The target was a cytochrome c domain-containing protein from Gammaproteobacteria.

Target sequence: MNFRTTALALAATLPVLLTGCGADSNKAMSFKADVQPILENHCYKCHTNGGPGEQISGLNMSSYDSLMKGTKHGAVIKAGDSFTSALVMLLEGRADPRLKMPHGNEEPLSDDQVATIKAWIDQGAKND

Starting minibinder sequence: GYFKLRNLHTLSVEELDGGRREFTNLLALKDEDADDSSDKNRVSVVAVFTIDEDNEIIDIEIYGKKVNDEIIEAAVKAIEDQKDDIVKDNQ

Modelled complex:
């Protein structure tokens, strides 16, 4: 039995994936312009106007103030820190995919939509 | 590495028989010895703990995608350290 450790020295050029990304990492995210439309399209059925998610958790996403107030158990956004924000943990299903939001038949957020919310939070979760 | 609790959020509190209560929590943990730029140094888990009528922990269960013994130990310690505050905040 031959034991071979192959150290693949890739002297080959790595493909340079130049995504012509127009999105600057320094772009300031606006709650009203960038975040609220995502929440309206994906979350408001359950988390506004007494929907089932609001009734269970107390989280109302219809305004900046109600969003930042969080659930009956506390805030779901920690301004400046998307990693520790419960909202992001649930949107990504990082802890447990069975808890991933949105639930049920709701359309999931795209990776870009999640990234927008994360960037907004990391920039301080400001009200515009 | 040494994982440390960075945030805890209680998702639910359920009343059980015999005065017991079950708390479901999201935990954000970070390995303080790792490079801050690595996603490997950050872990999120669900910690479910049950207390008896005297508010003593009788069960802790840890769930997560990237759970090993080191992460379980850190999550259990975080629950034990935070239990009194969690119970107080959710009375």
């Amino acid at each position: 039995m031959n034991f071979r450790t192959t150290a693949l020295a890739l002297a080959a050029t790595l493909p340079v994936l130049l995504t012509g990304c127009g999105a600057d990492s320094n772009k300031a995210m606006s709650f009203k312009a960038d975040v609220q439309p995502i929440l309206e399209n994906h979350c408001y059925k359950c988390h506004t106007n007494g929907g089932p998610g609001e009734q269970i958790s107390g989280l109302n996403m219809s305004s900046y103030d109600s969003l930042m107030k969080g659930t009956k158990h506390g805030a779901v956004i920690k301004a400046g820190d998307s990693f520790t924000s419960a909202l992001v943990m649930l949107l990504e299903g990082r802890a447990d995919p069975r808890l991933k939001m949105p639930h049920g038949n709701e359309e999931p957020l795209s990776d870009d939509q999640v990234a927008t919310i994360k960037a907004w939070i990391d920039q301080g979760a400001k009200n515009d | 590495g040494y994982f440390k609790l960075r945030n805890l959020h209680t998702l639910s509190v359920e009343e059980l028989d015999g005065g017991r209560r079950e708390f479901t929590n999201l935990l954000a943990l970070k390995d303080e010895d790792a490079d801050d730029s690595s996603d490997k140094n950050r872990v999120s888990v669900v910690a479910v703990f049950t207390i008896d009528e005297d508010n003593e922990i009788i069960d802790i269960e840890i769930y997560g995608k990237k759970v090993n013994d080191e992460i379980i130990e850190a999550a259990v310690k975080a629950i034990e350290d935070q239990k009194d505050d969690i119970v107080k905040d959710n009375q």

All structures and binding outcomes described here were computed, with no measured affinities behind them.

## Design 1: R42A

The first replacement, R42A, shortened an arginine on the binder's third strand that lay against the target's F83. Predicted binding was weaker than for the starting design, which remained the running best. Alanine still touched F83, and the binder's D39 now did too, but binder A28 lost F83 and binder K65 lost target R94. Arginine's long chain and flat, charged tip probably covered the aromatic ring better than a methyl group could.

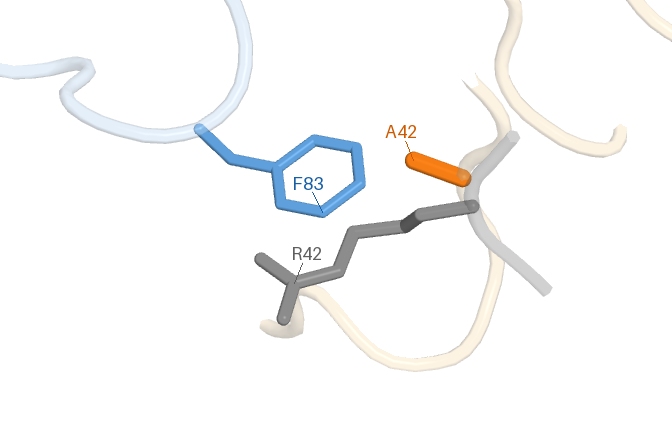
R42A beside target F83, with the old side chain in gray, the new one in orange and target residues in blue. Throughout, dashed lines are the polar contacts of just the one model drawn; a bond that most other predictions lack is treated as absent in the text.

## Design 2: H9L and N90Y

H9, on the binder's first strand, touched target G74 and A86 and hydrogen-bonded to the A75 backbone; the binder's helical N90 hydrogen-bonded to target H73. Together, H9L and N90Y gave weaker predicted binding. Y90 kept the hydrogen bond and added packing, while L9 reached H73 but lost the backbone bond. Leucine may have suited this loop less than a flat ring, although either replacement could have been responsible.

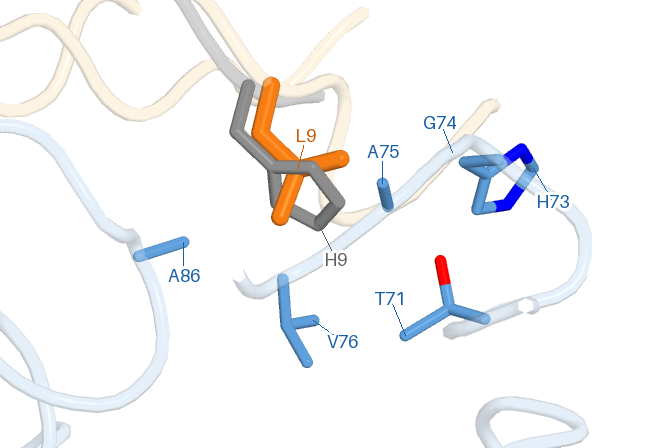
H9L near target T71, H73, G74, A75, V76 and A86.

## Design 3: A28G and R42L

A28G removed a second-strand methyl group nestled among target F83, T84 and M89, while R42L replaced the arginine against F83. Predicted binding was much weaker, and the binder could not be placed reliably. Both replacements affected the same helical patch, and glycine may also have loosened the strand.

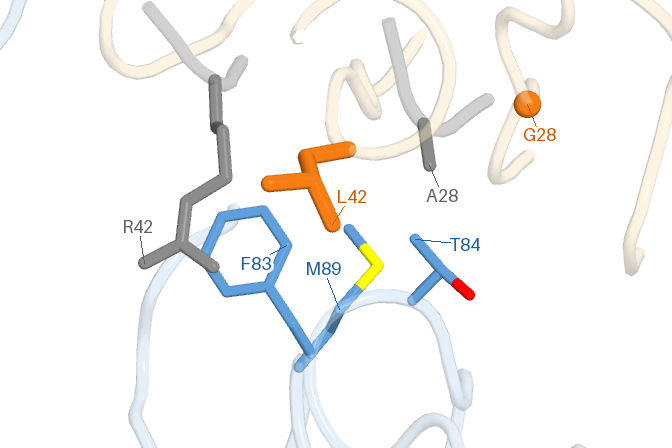
A28G and R42L with target F83, T84 and M89.

## Design 4: H9Y and R42N

H9Y changed the ring beside target G74, A75 and A86, and R42N shortened the side chain on target F83. The pair made predicted binding much weaker. Y9 spread across more of the loop and hydrogen-bonded to target T71, while N42 still touched F83. These contacts did not explain the decline, though losing arginine had already proved costly on its own.

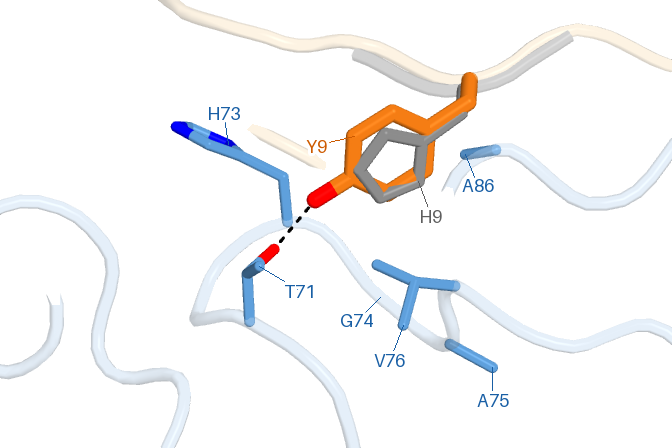
H9Y against target T71, H73 to V76, and A86.

## Design 5: N7P and L26I

The binder's first-strand N7 touched target T84 and hydrogen-bonded to its backbone, while second-strand L26 rested on target A86, M89 and L90. With N7P and L26I, predicted binding became much weaker. P7 touched target K78 and T84 without the hydrogen bond, I26 retained only M89, and binder H9 lost target G74. Proline can distort a strand, and isoleucine's earlier branch probably fitted the helix less well.

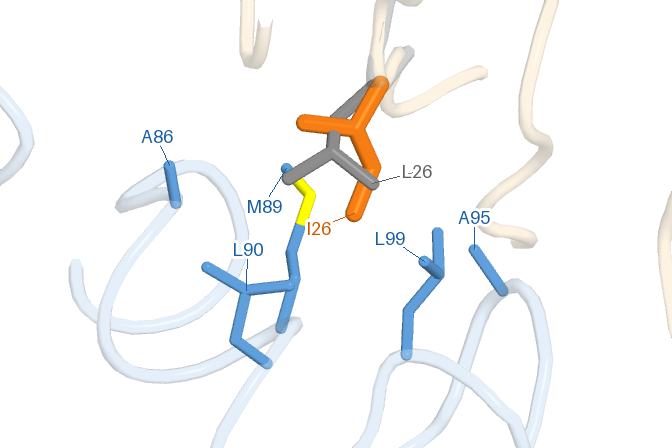
L26I with target A86, M89, L90, A95 and L99.

## Design 6: N7L and R42W

N7L removed the amide bonded to the target's T84 backbone, and R42W put a bulky ring in place of the arginine on target F83. Much weaker predicted binding followed, with no dependable arrangement of the complex. Leucine's side chain could not supply that hydrogen bond, and tryptophan may have been too rigid for its site.

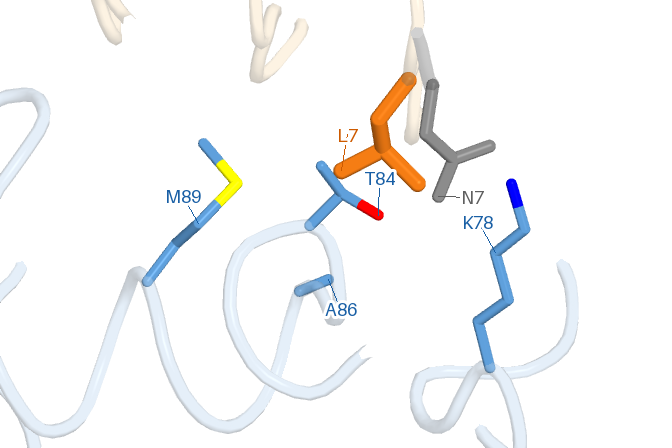
N7L near target K78, T84, A86 and M89.

## Design 7: H9F and V46A

H9F replaced the histidine at target G74, A75 and A86, and V46A trimmed a third-strand valine resting on target A95. Predicted binding was stronger, and this design became the running best. F9 gave up the hydrogen bond but packed against target T71, G74, A75, V76 and A86. A46 only grazed the target, while binder Y63 met target D96 and binder G64 formed a backbone hydrogen bond with A95. The nonpolar ring may have filled its site better, the smaller alanine may have let the backbones approach, or both.

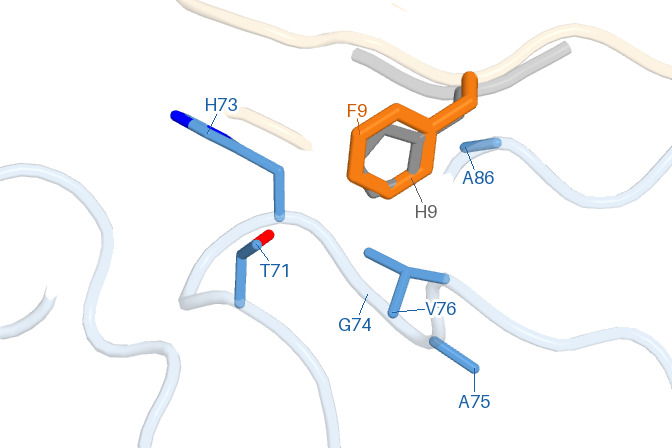
H9F against target T71, H73 to V76, and A86.

## Design 8: L27Q and S44M

L27, on the binder's second strand, only brushed target M89, whereas third-strand S44 touched M89 and R94 and hydrogen-bonded to the latter. L27Q with S44M left predicted binding much weaker than for the running best. M44 reached target F83 but lost the hydrogen bond, and Q27 stayed marginal to the interface. Methionine may have crowded a tight site, or glutamine may have unsettled the binder's fold.

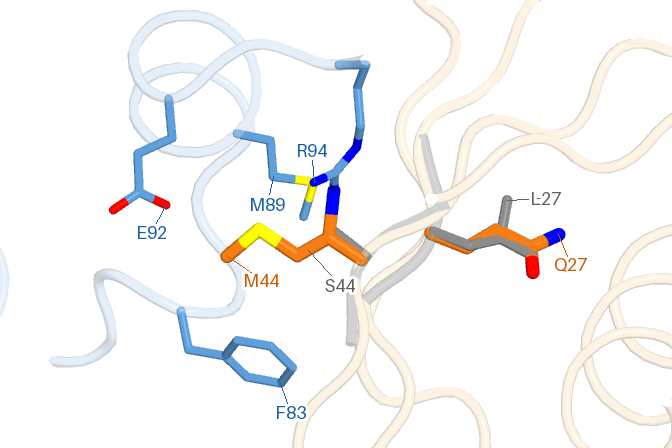
S44M and L27Q with target F83, M89, E92 and R94.

## Design 9: L11M and Y63E

L11M altered a first-strand leucine lying on target L90 and L99, and Y63E replaced the fourth-strand tyrosine against target D96. Here predicted binding was much weaker. M11 lost L99, and E63 formed a salt bridge with target R98 but sat close to the similarly charged D96. Repulsion and reduced packing may have outweighed the new ion pair.

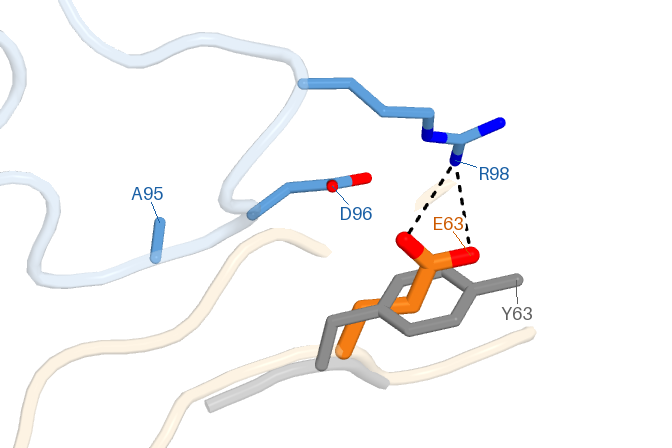
Y63E near target A95, D96 and R98.

## Design 10: L11I and L26Q

L11I and L26Q replaced neighboring binder leucines that together covered target A86, M89, L90 and L99. The result was much weaker predicted binding. I11 lost L99, and Q26 exchanged A86 for target A95. Binder S44 also lost its packing on M89, and the contacts made by binder Y63 and G64 disappeared. A polar amide and a differently branched chain probably matched this hydrophobic surface poorly.

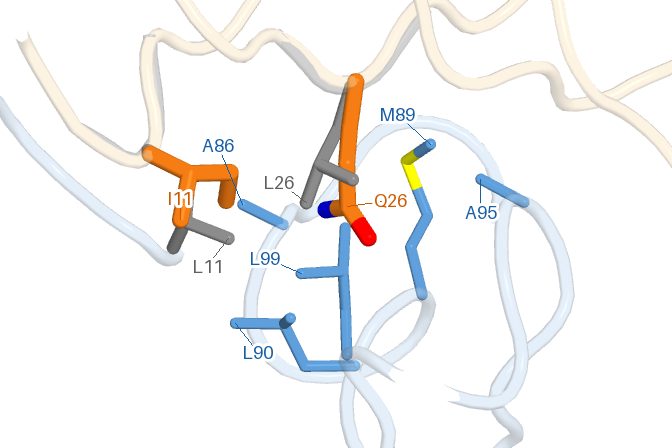
L26Q and L11I with target A86, M89, L90, A95 and L99.

## Design 11: S12Y and N90T

S12Y enlarged a first-strand serine that scarcely met target H73, while N90T replaced the asparagine hydrogen-bonded to that histidine. Predicted binding was essentially unchanged, and neither replacement was kept. Y12 only skimmed target I56, L99, M101 and H103, and T90 packed on H73 without the hydrogen bond. That bond seemed dispensable, unless the replacements offset each other.

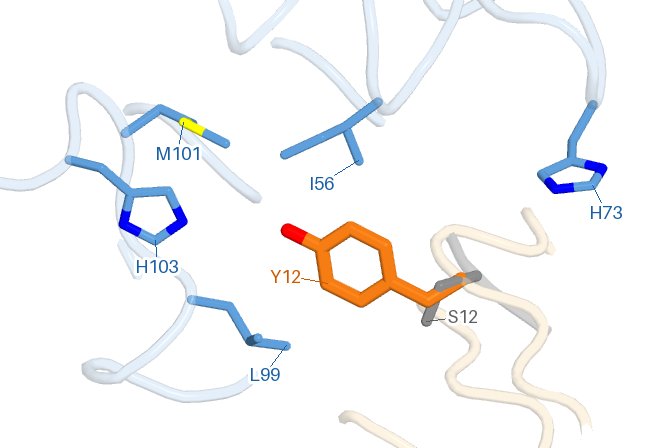
S12Y near target I56, H73, L99, M101 and H103.

## Design 12: L11M and R42Q

L11M again replaced the leucine on target L90 and L99, now alongside R42Q at target F83. This combination had weaker predicted binding. Both new side chains kept their predecessors' partners, so the contacts offered no explanation, but the result agreed with the earlier preference for arginine.

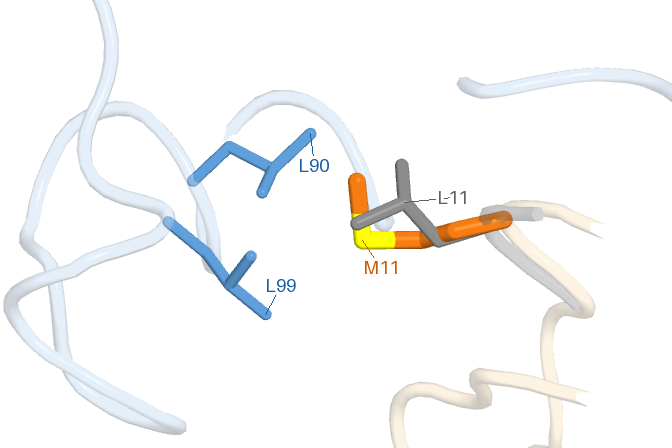
L11M against target L90 and L99.

## Design 13: R6M and F9W

The binder's first-strand R6 touched target F83, and F9 lay across target T71, G74 to V76, and A86. Once R6M and F9W were introduced, predicted binding was much weaker. M6 kept F83 and added target T84, but W9 lost T71 and G74. The larger ring may not have seated as well, although the loss of arginine could also have mattered.

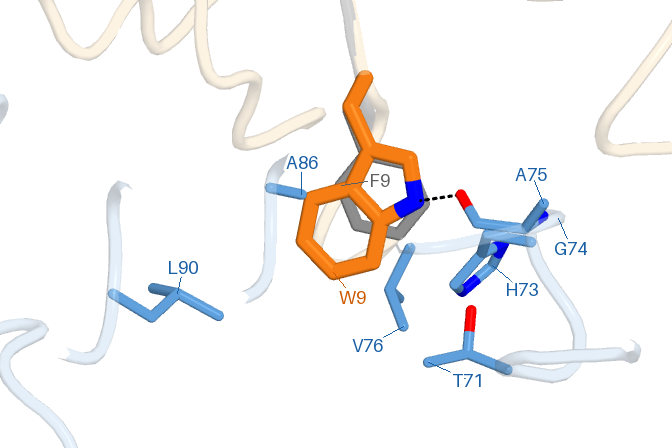
F9W with target T71, H73 to V76, A86 and L90.

## Design 14: Y63K and K65P

Y63K replaced the tyrosine on target D96, and K65P replaced a binder loop lysine against target R94. Stronger predicted binding made this the running best. The contacts did not account for it: K63 sat near the target's positively charged R98, P65 only grazed target R94, A95 and P97, and binder G64 lost its backbone bond. Proline may have stiffened the loop or removed repulsion from R94, but its effect was not isolated.

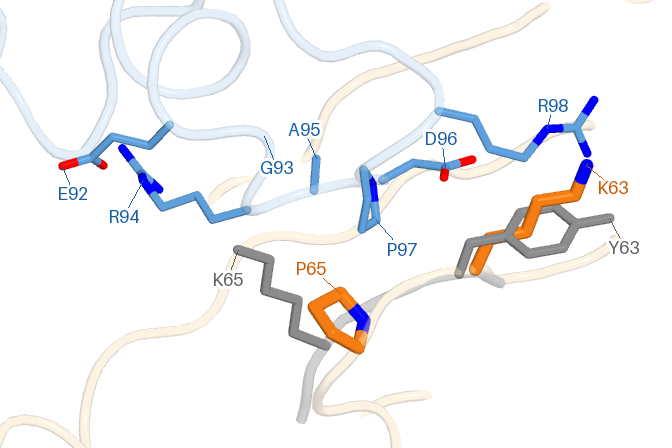
K65P and Y63K beside the target stretch from E92 to R98.

## Design 15: L11Y

L11Y alone replaced the leucine lying on target L90 and L99. Predicted binding grew stronger, and the design took over as the running best. Tyrosine kept the same partners, so its broad ring probably covered them more fully than leucine, isoleucine or methionine had.

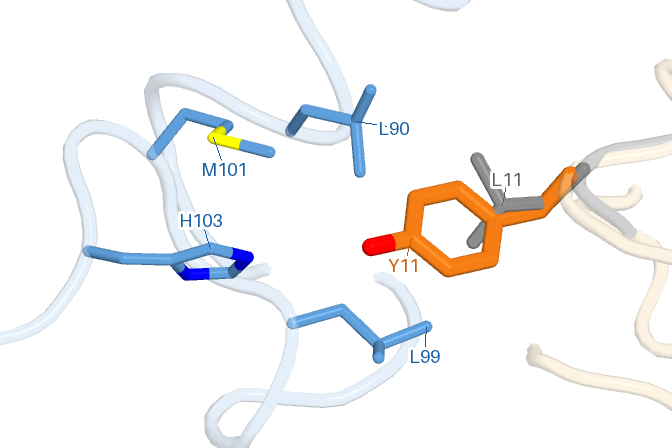
L11Y with target L90, L99, M101 and H103.

## Design 16: L27E

L27E introduced a charge where leucine had made only glancing contact with target M89. Predicted binding turned much weaker, and no reliable bound position emerged. Because strand side chains alternate sides and the binder's L26 and A28 faced the target, L27 probably pointed toward the binder's core. Disruption there would also fit the earlier design containing L27Q.

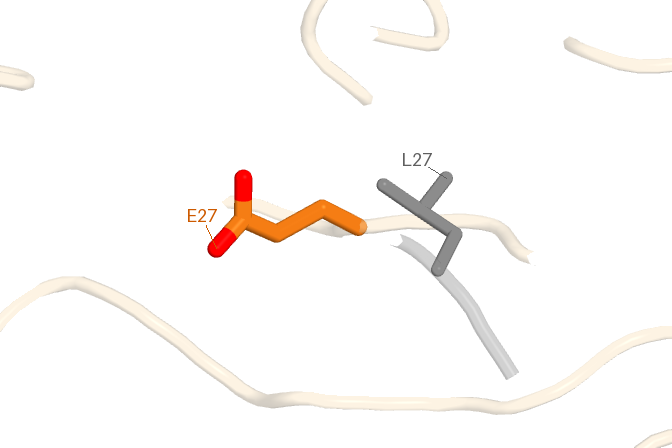
L27E, with no target residue near enough to be drawn.

## Design 17: D17K and D89H

D17K, on the binder's first strand, and D89H, on its helix, replaced aspartates with no consistent target contact. Predicted binding stayed about the same, so the running best stood. K17 found no steady partner, and H89 hydrogen-bonded to the target's H73 backbone. A bond at this probably exposed edge may have added little over bonding to water.

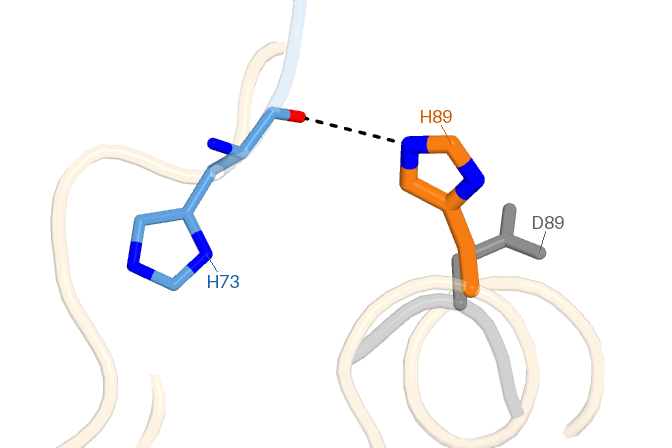
D89H beside target H73.

## What the predictions favored

The best design overall was design 15, carrying H9F, L11Y, V46A, Y63K and K65P. Its predicted binding was much stronger than that of the starting design, and its interface was modelled with confidence.

Final sequence: GYFKLRNLFTYSVEELDGGRREFTNLLALKDEDADDSSDKNRVSVAAVFTIDEDNEIIDIEIKGPKVNDEIIEAAVKAIEDQKDDIVKDNQ

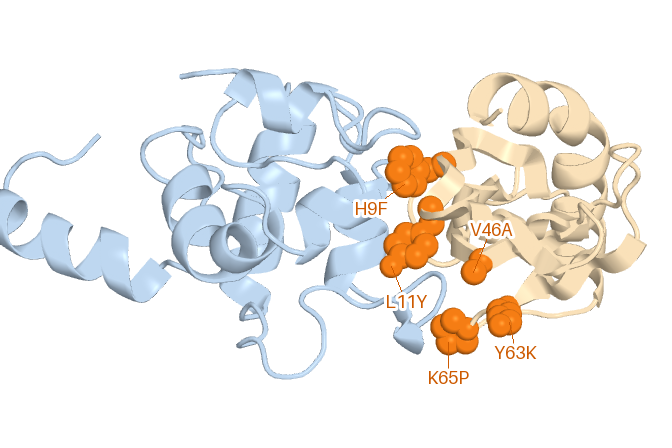
The final complex, with the target pale blue, the binder pale orange and side chains that differ from the start as orange spheres.

The predictions favored a binder sheet with well-fitted hydrophobic side chains: phenylalanine at position 9 against the target's T71 to V76 loop and A86, tyrosine at 11 over target L90 and L99, leucine at 26 on target M89 and L90, and alanine at 28 among target F83, T84 and M89. Around these, they favored arginine at 42 on target F83, asparagine at 7 bonded to the target's T84 backbone, and serine at 44 bonded to target R94. Alanine at 46 ended with a backbone hydrogen bond to target A95, and proline at 65 rested on R94. The binder's T10, V13 and N90 met target H73, where added contacts brought no evident gain.

The clearest things to avoid, each tested alone, were cutting R42 back to alanine and placing a negative charge at binder position 27. Paired replacements argued more tentatively against tryptophan at 9, a polar residue at 26, glycine at 28, bulk at 44, glutamate at 63 and loss of the amide at 7. Throughout, extra contacts or a new salt bridge did not by themselves ensure stronger predicted binding.